# Minibinder variants against a YtzH-like protein

The target is a YtzH-like protein from Bacillaceae.

Target sequence: MSLSVENQLSLLRDILSEHCESCCGSKSECEQISRLARSILSNKSTDQQELLALLPGIHSYSSAGEKAADINAHITSNREQLEDWVETINSFQG

Starting binder: QSEPEILKSFVIEIMGSENPGFGEKSLSKRELANLERAVEIGLVESPEKALNFLKSMAEKTGDELYKLIAAYFRLAHREFKKYKAQ

All structures and outcomes here are computed predictions, not assay measurements.

## Variant 1: K to V at position 67, A to M at position 71

This variant looks like neither a better nor a worse predicted binder than its parent, the starting design. On binder helix 4, K67 and A71 only graze the target, whereas V67 rests on target E29 and M71 reaches I15, E29 and Q32. Binder E64, L68 and R74 lose contacts, which may cancel the gain. Neither edit is kept.

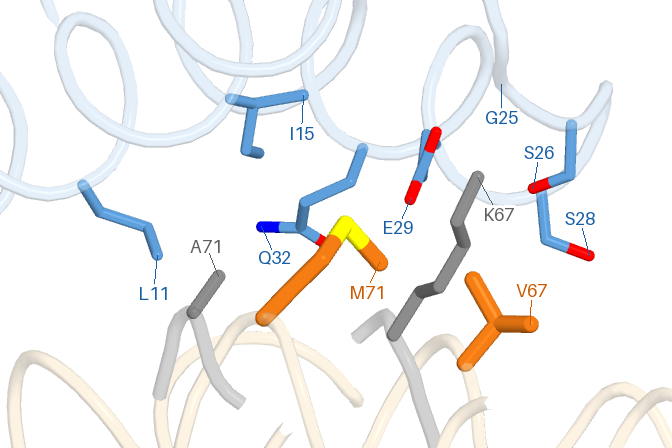
K to V at 67 and A to M at 71, with old side chains gray, new ones orange and target residues, including I15, E29 and Q32, blue. Throughout, dashed lines are the polar contacts of just the one model drawn; the description keeps to bonds found in a majority of the models.

## Variant 2: E to M at position 18

When this edit is applied, predicted binding strengthens greatly. On helix 1, binder E18 lies against target L3 and L36 and hydrogen-bonds to Q8. M18 keeps both leucines, packs against Q8 and R35, and hydrogen-bonds to R35 through its backbone. An uncharged, flexible side chain probably suits this leucine patch better than a carboxylate, which is costly to bury. This variant becomes the parent.

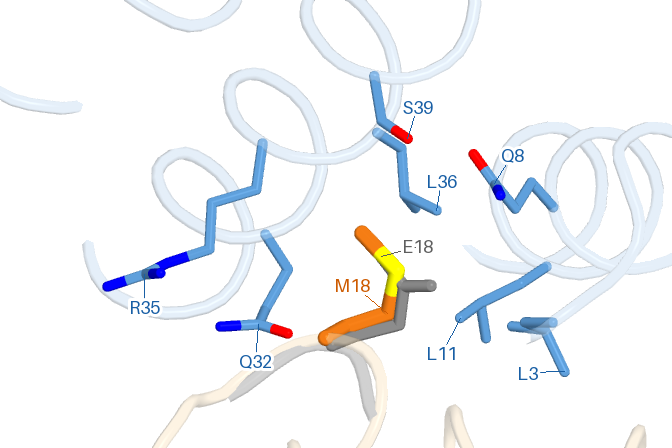
E to M at 18, with target L3, Q8, R35 and L36.

## Variant 3: L to H at position 68

Taken alone, this edit is predicted to make binding far weaker than the parent's. Binder L68, on helix 4, touches target Q32. H68 retains that contact and adds packing and a hydrogen bond with S28. However, binder M18 shifts from target Q8 and R35 toward L11, and binder N19 loses its hydrogen bond to Q32. The polar ring may fit only by unsettling the surrounding interface. L68 stays.

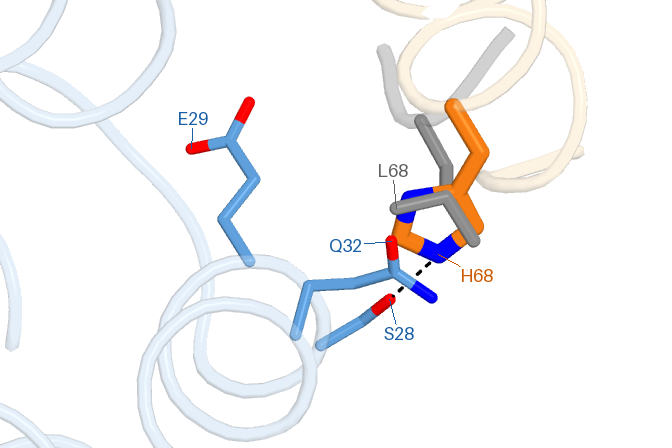
L to H at 68, with target S28, E29 and Q32.

## Variant 4: Y to K at position 72

Computed against the parent, the outcome is strongly negative for binding. Binder Y72, on helix 4, lies against target L11 and Q32 and hydrogen-bonds to Q32. The lysine variant cannot be placed reliably, so its contacts are unknown. A flexible, charged chain is presumably a poor substitute for a broad ring with a hydroxyl. The edit is dropped.

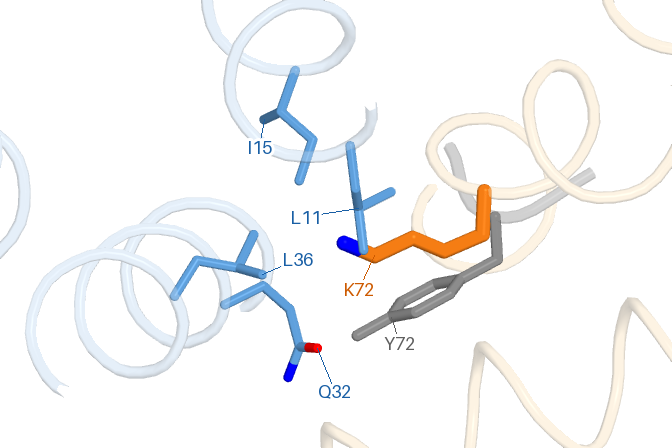
Y to K at 72, laid onto the parent's pose, with target L11, I15, Q32 and L36.

## Variant 5: M to R at position 18

In the prediction, this variant looks like a far worse binder than the parent. M18 nestles among target L3, Q8, R35 and L36, while the arginine variant has no trustworthy bound arrangement. Both glutamate and arginine trail methionine, suggesting that the patch disfavors either charge; target R35 may also repel arginine. M18 stays.

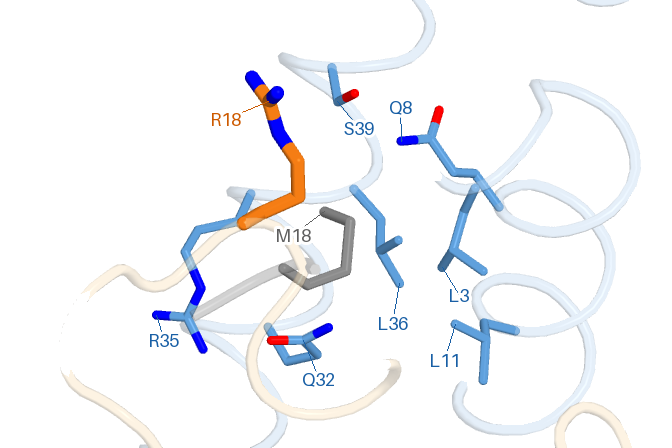
M to R at 18, with target L3, Q8, R35 and L36.

## Variant 6: L to V at position 68

With this edit, modelled binding strengthens. Where L68 meets only target Q32, V68 meets S28, E29 and Q32. Binder N19 gains a hydrogen bond to target R35 as M18 loses its own, and binder K67 settles against target E29. A compact nonpolar side chain may let helix 4 seat more comfortably than leucine or histidine does. This variant is the new parent.

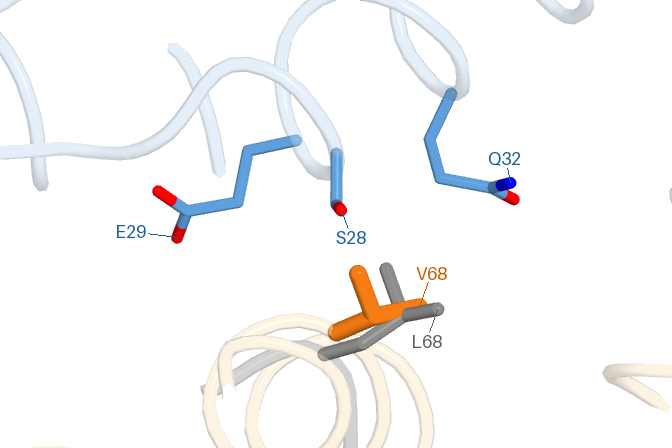
L to V at 68, with target S28, E29 and Q32.

## Variant 7: L to I at position 75

On its own, this edit is expected to loosen binding relative to the parent. From helix 4, binder L75 spans target L3, N7 and L11, but I75 reaches only N7. Branching closer to the backbone probably costs the reach to both leucines, and new helix 1 contacts with target M1 and S2 do not appear to compensate. L75 is retained.

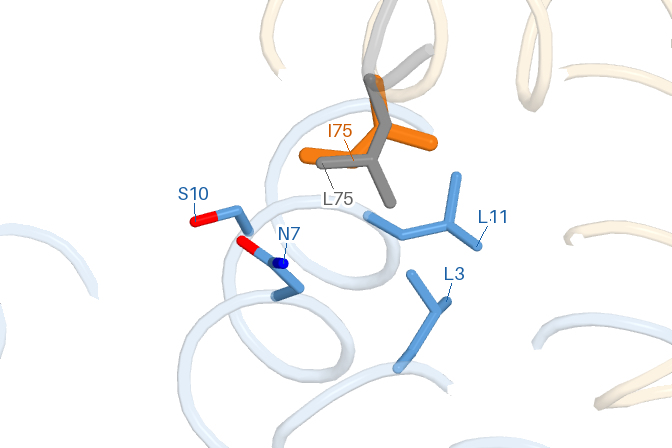
L to I at 75, with target L3, N7, S10 and L11.

## Variant 8: A to S at position 71, E to D at position 79

The computed outcome is a large loss in binding against the parent. S71 touches target I15 just as alanine does, while D79 gives up E79's marginal contact with target N7. Binder L75 also loses target L3. A hydroxyl beside nonpolar I15 may be unfavorable, but these small changes do not fully explain the loss, and neither edit is isolated. Both are dropped.

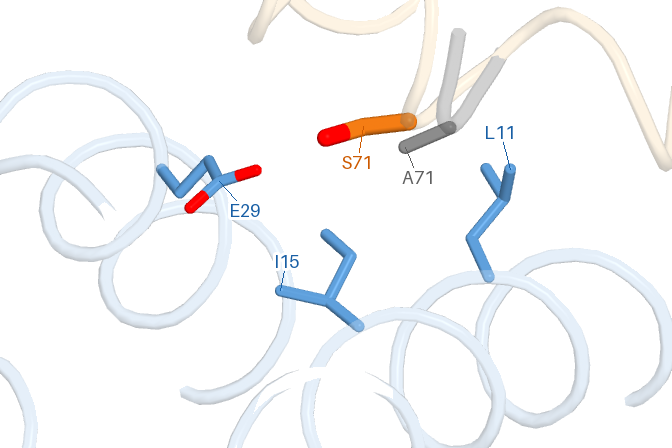
A to S at 71, with target L11, I15 and E29.

## Variant 9: Y to N at position 72

This variant looks like a much weaker predicted binder than the parent. No dependable pose emerges to compare with tyrosine's contacts on target L11 and Q32. Asparagine can hydrogen-bond but is short and has no ring. Together with the lysine result, this suggests that tyrosine's reach and aromatic surface matter. Y72 stays.

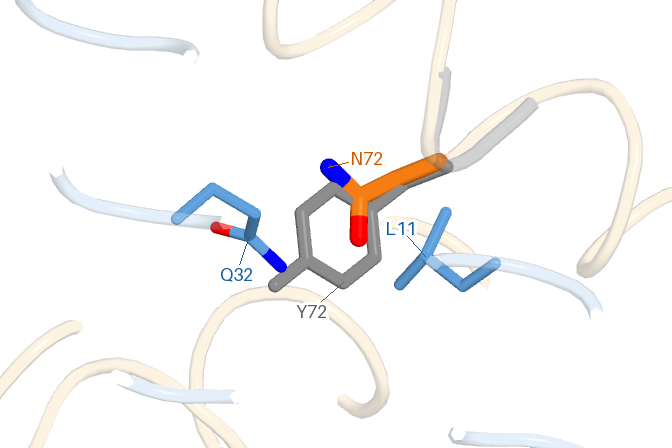
Y to N at 72, with target L11 and Q32.

## Variant 10: I to T at position 14

When this edit is applied, predicted binding remains about the same. Both I14 and T14, on binder helix 1, rest against target L3. Threonine's similar branching and its methyl group may be enough to maintain that contact. The parent keeps I14.

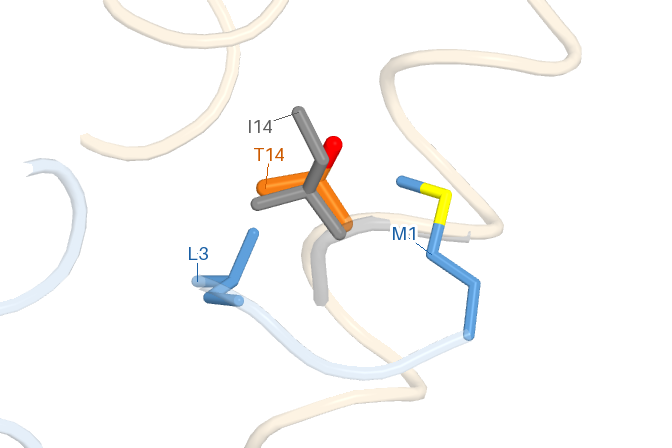
I to T at 14, with target M1 and L3.

## Variant 11: G to T at position 23, A to I at position 71

Taken together, these edits are predicted to bind the target less tightly than the parent does. Binder loop position 23 has no lasting target contact before or after. I71 keeps alanine's contact with target I15 and adds E29 and Q32, so lost contacts do not explain the result. Crowding at 71 or losing glycine's flexibility at 23 could be responsible. Neither edit is kept.

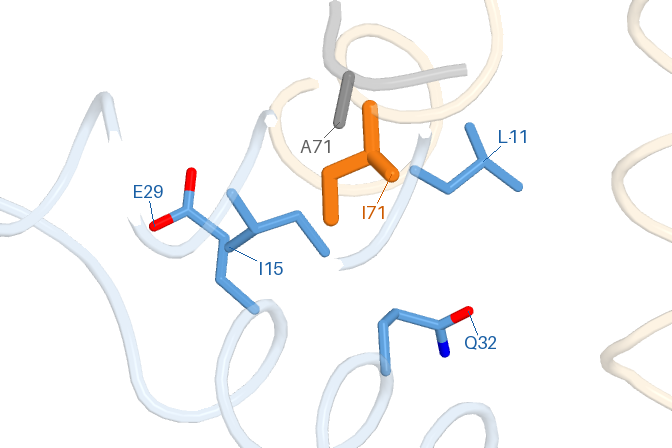
A to I at 71, with target L11, I15, E29 and Q32.

## Variant 12: I to V at position 14, E to R at position 64

Computed against the parent, this pair is strongly negative for binding. V14 keeps target L3 and adds M1. On helix 4, R64 trades glutamate's contact with target S26 for C24, G25 and a salt bridge to E29. Elsewhere, binder M18 loses target Q8, binder N19 loses its hydrogen bond to R35, and binder K55 loses its salt bridge to target E18. This rearrangement may outweigh the gains, though neither edit can be blamed alone. Both are dropped.

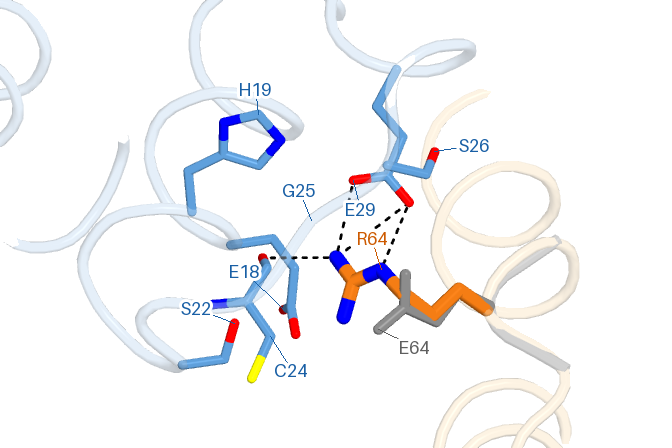
E to R at 64, with the parent laid onto the new pose, near target C24, G25, S26 and E29.

## Variant 13: K to R at position 67

This variant looks like a better predicted binder than the parent. K67 touches target E29 and hydrogen-bonds to the backbone of G25. R67 packs against both, hydrogen-bonds to the backbone of C24 and forms a salt bridge with E29. Its broad guanidinium group probably helps by engaging backbone and carboxylate at once. This variant becomes the parent.

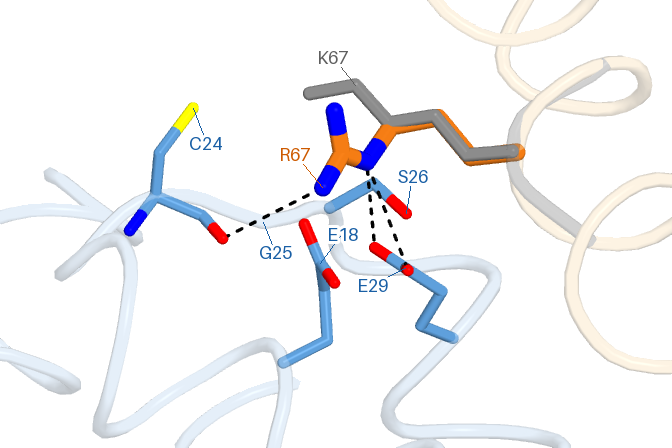
K to R at 67, with target C24, G25 and E29.

## Variant 14: E to D at position 64

With this edit, binding is expected to hold roughly steady. Binder E64 touches target S26 and S28 and hydrogen-bonds to the side chain and backbone of S28. The shorter D64 retains only S26, suggesting that those hydrogen bonds bring little net benefit. The parent is unchanged.

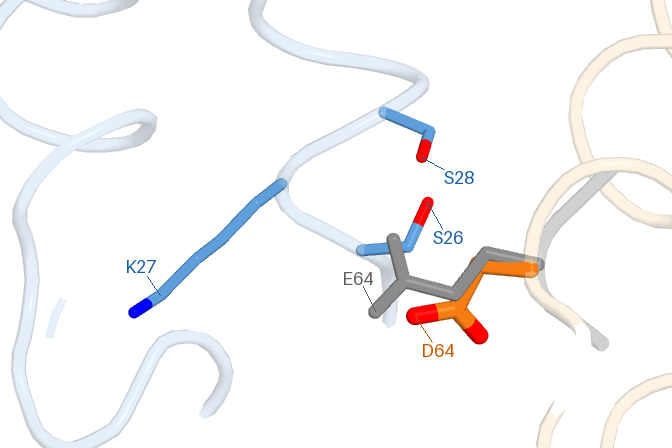
E to D at 64, with target S26, K27 and S28.

## Variant 15: E to G at position 64

Taken alone, this edit leaves predicted binding about as tight as the parent's. G64 only brushes target S26 and S28, giving up glutamate's hydrogen bonds. Those may be dispensable, or a new salt bridge from binder R67 to target E18 and packing of binder V68 against E29 may compensate. E64 stays.

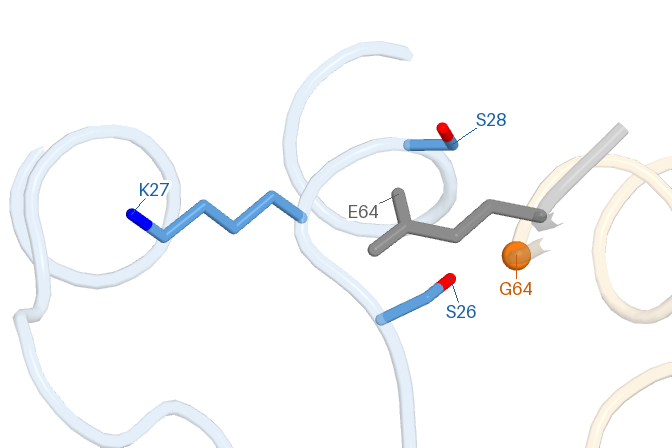
E to G at 64, with target S26, K27 and S28.

## Variant 16: I to M at position 14, R to T at position 67

Computed against the parent, the outcome is positive for binding. M14 extends isoleucine's contact with target L3 to M1. T67 gives up target C24, G25 and the E29 salt bridge, but still touches E29 and now packs against and hydrogen-bonds to S26. Binder R74 gains a salt bridge to target E18, while binder R78 and E79 lose hydrogen bonds. Either methionine's reach or threonine's compact polar fit could explain the gain. Both edits are kept.

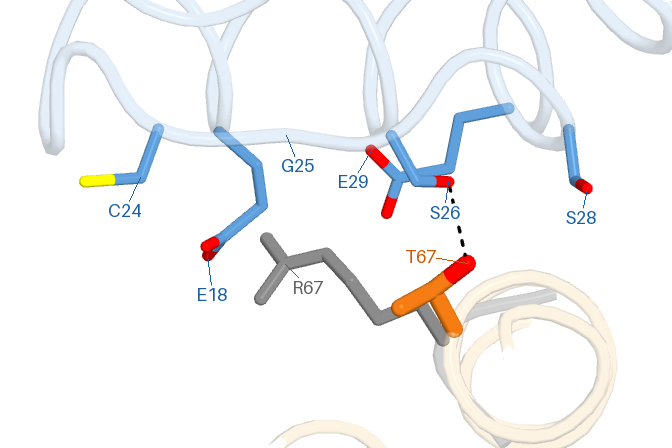
R to T at 67, with target C24, G25, S26 and E29.

## The resulting design

Variant 16 is the best overall, with a confidently modelled interface and far better predicted binding than the start. It carries M14, M18, T67 and V68.

Final binder: QSEPEILKSFVIEMMGSMNPGFGEKSLSKRELANLERAVEIGLVESPEKALNFLKSMAEKTGDELYTVIAAYFRLAHREFKKYKAQ

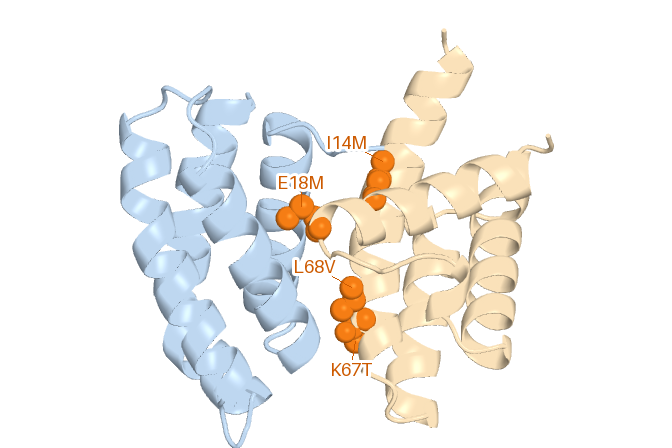
The final complex, target pale blue and binder pale orange, with side chains that differ from the start as orange spheres.

## What this target wants from a binder

The predictions favor nonpolar coverage of target L3, L11 and L36 by binder helices 1 and 4. The clearest preferences are methionine at 18, tyrosine at 72 against target L11 and Q32, leucine at 75, and compact valine at 68.

At binder position 67, arginine improves on lysine, and threonine paired with methionine at 14 does better still. Alanine remains the safest choice at 71, although its alternatives appear only alongside other edits. Position 64 tolerates aspartate or glycine, and 14 tolerates threonine.

The predictions disfavor charge at 18, histidine at 68, lysine or asparagine at 72, isoleucine at 75, and valine at 14 combined with arginine at 64. Extra local contacts are an unreliable guide, especially when established ones disappear elsewhere.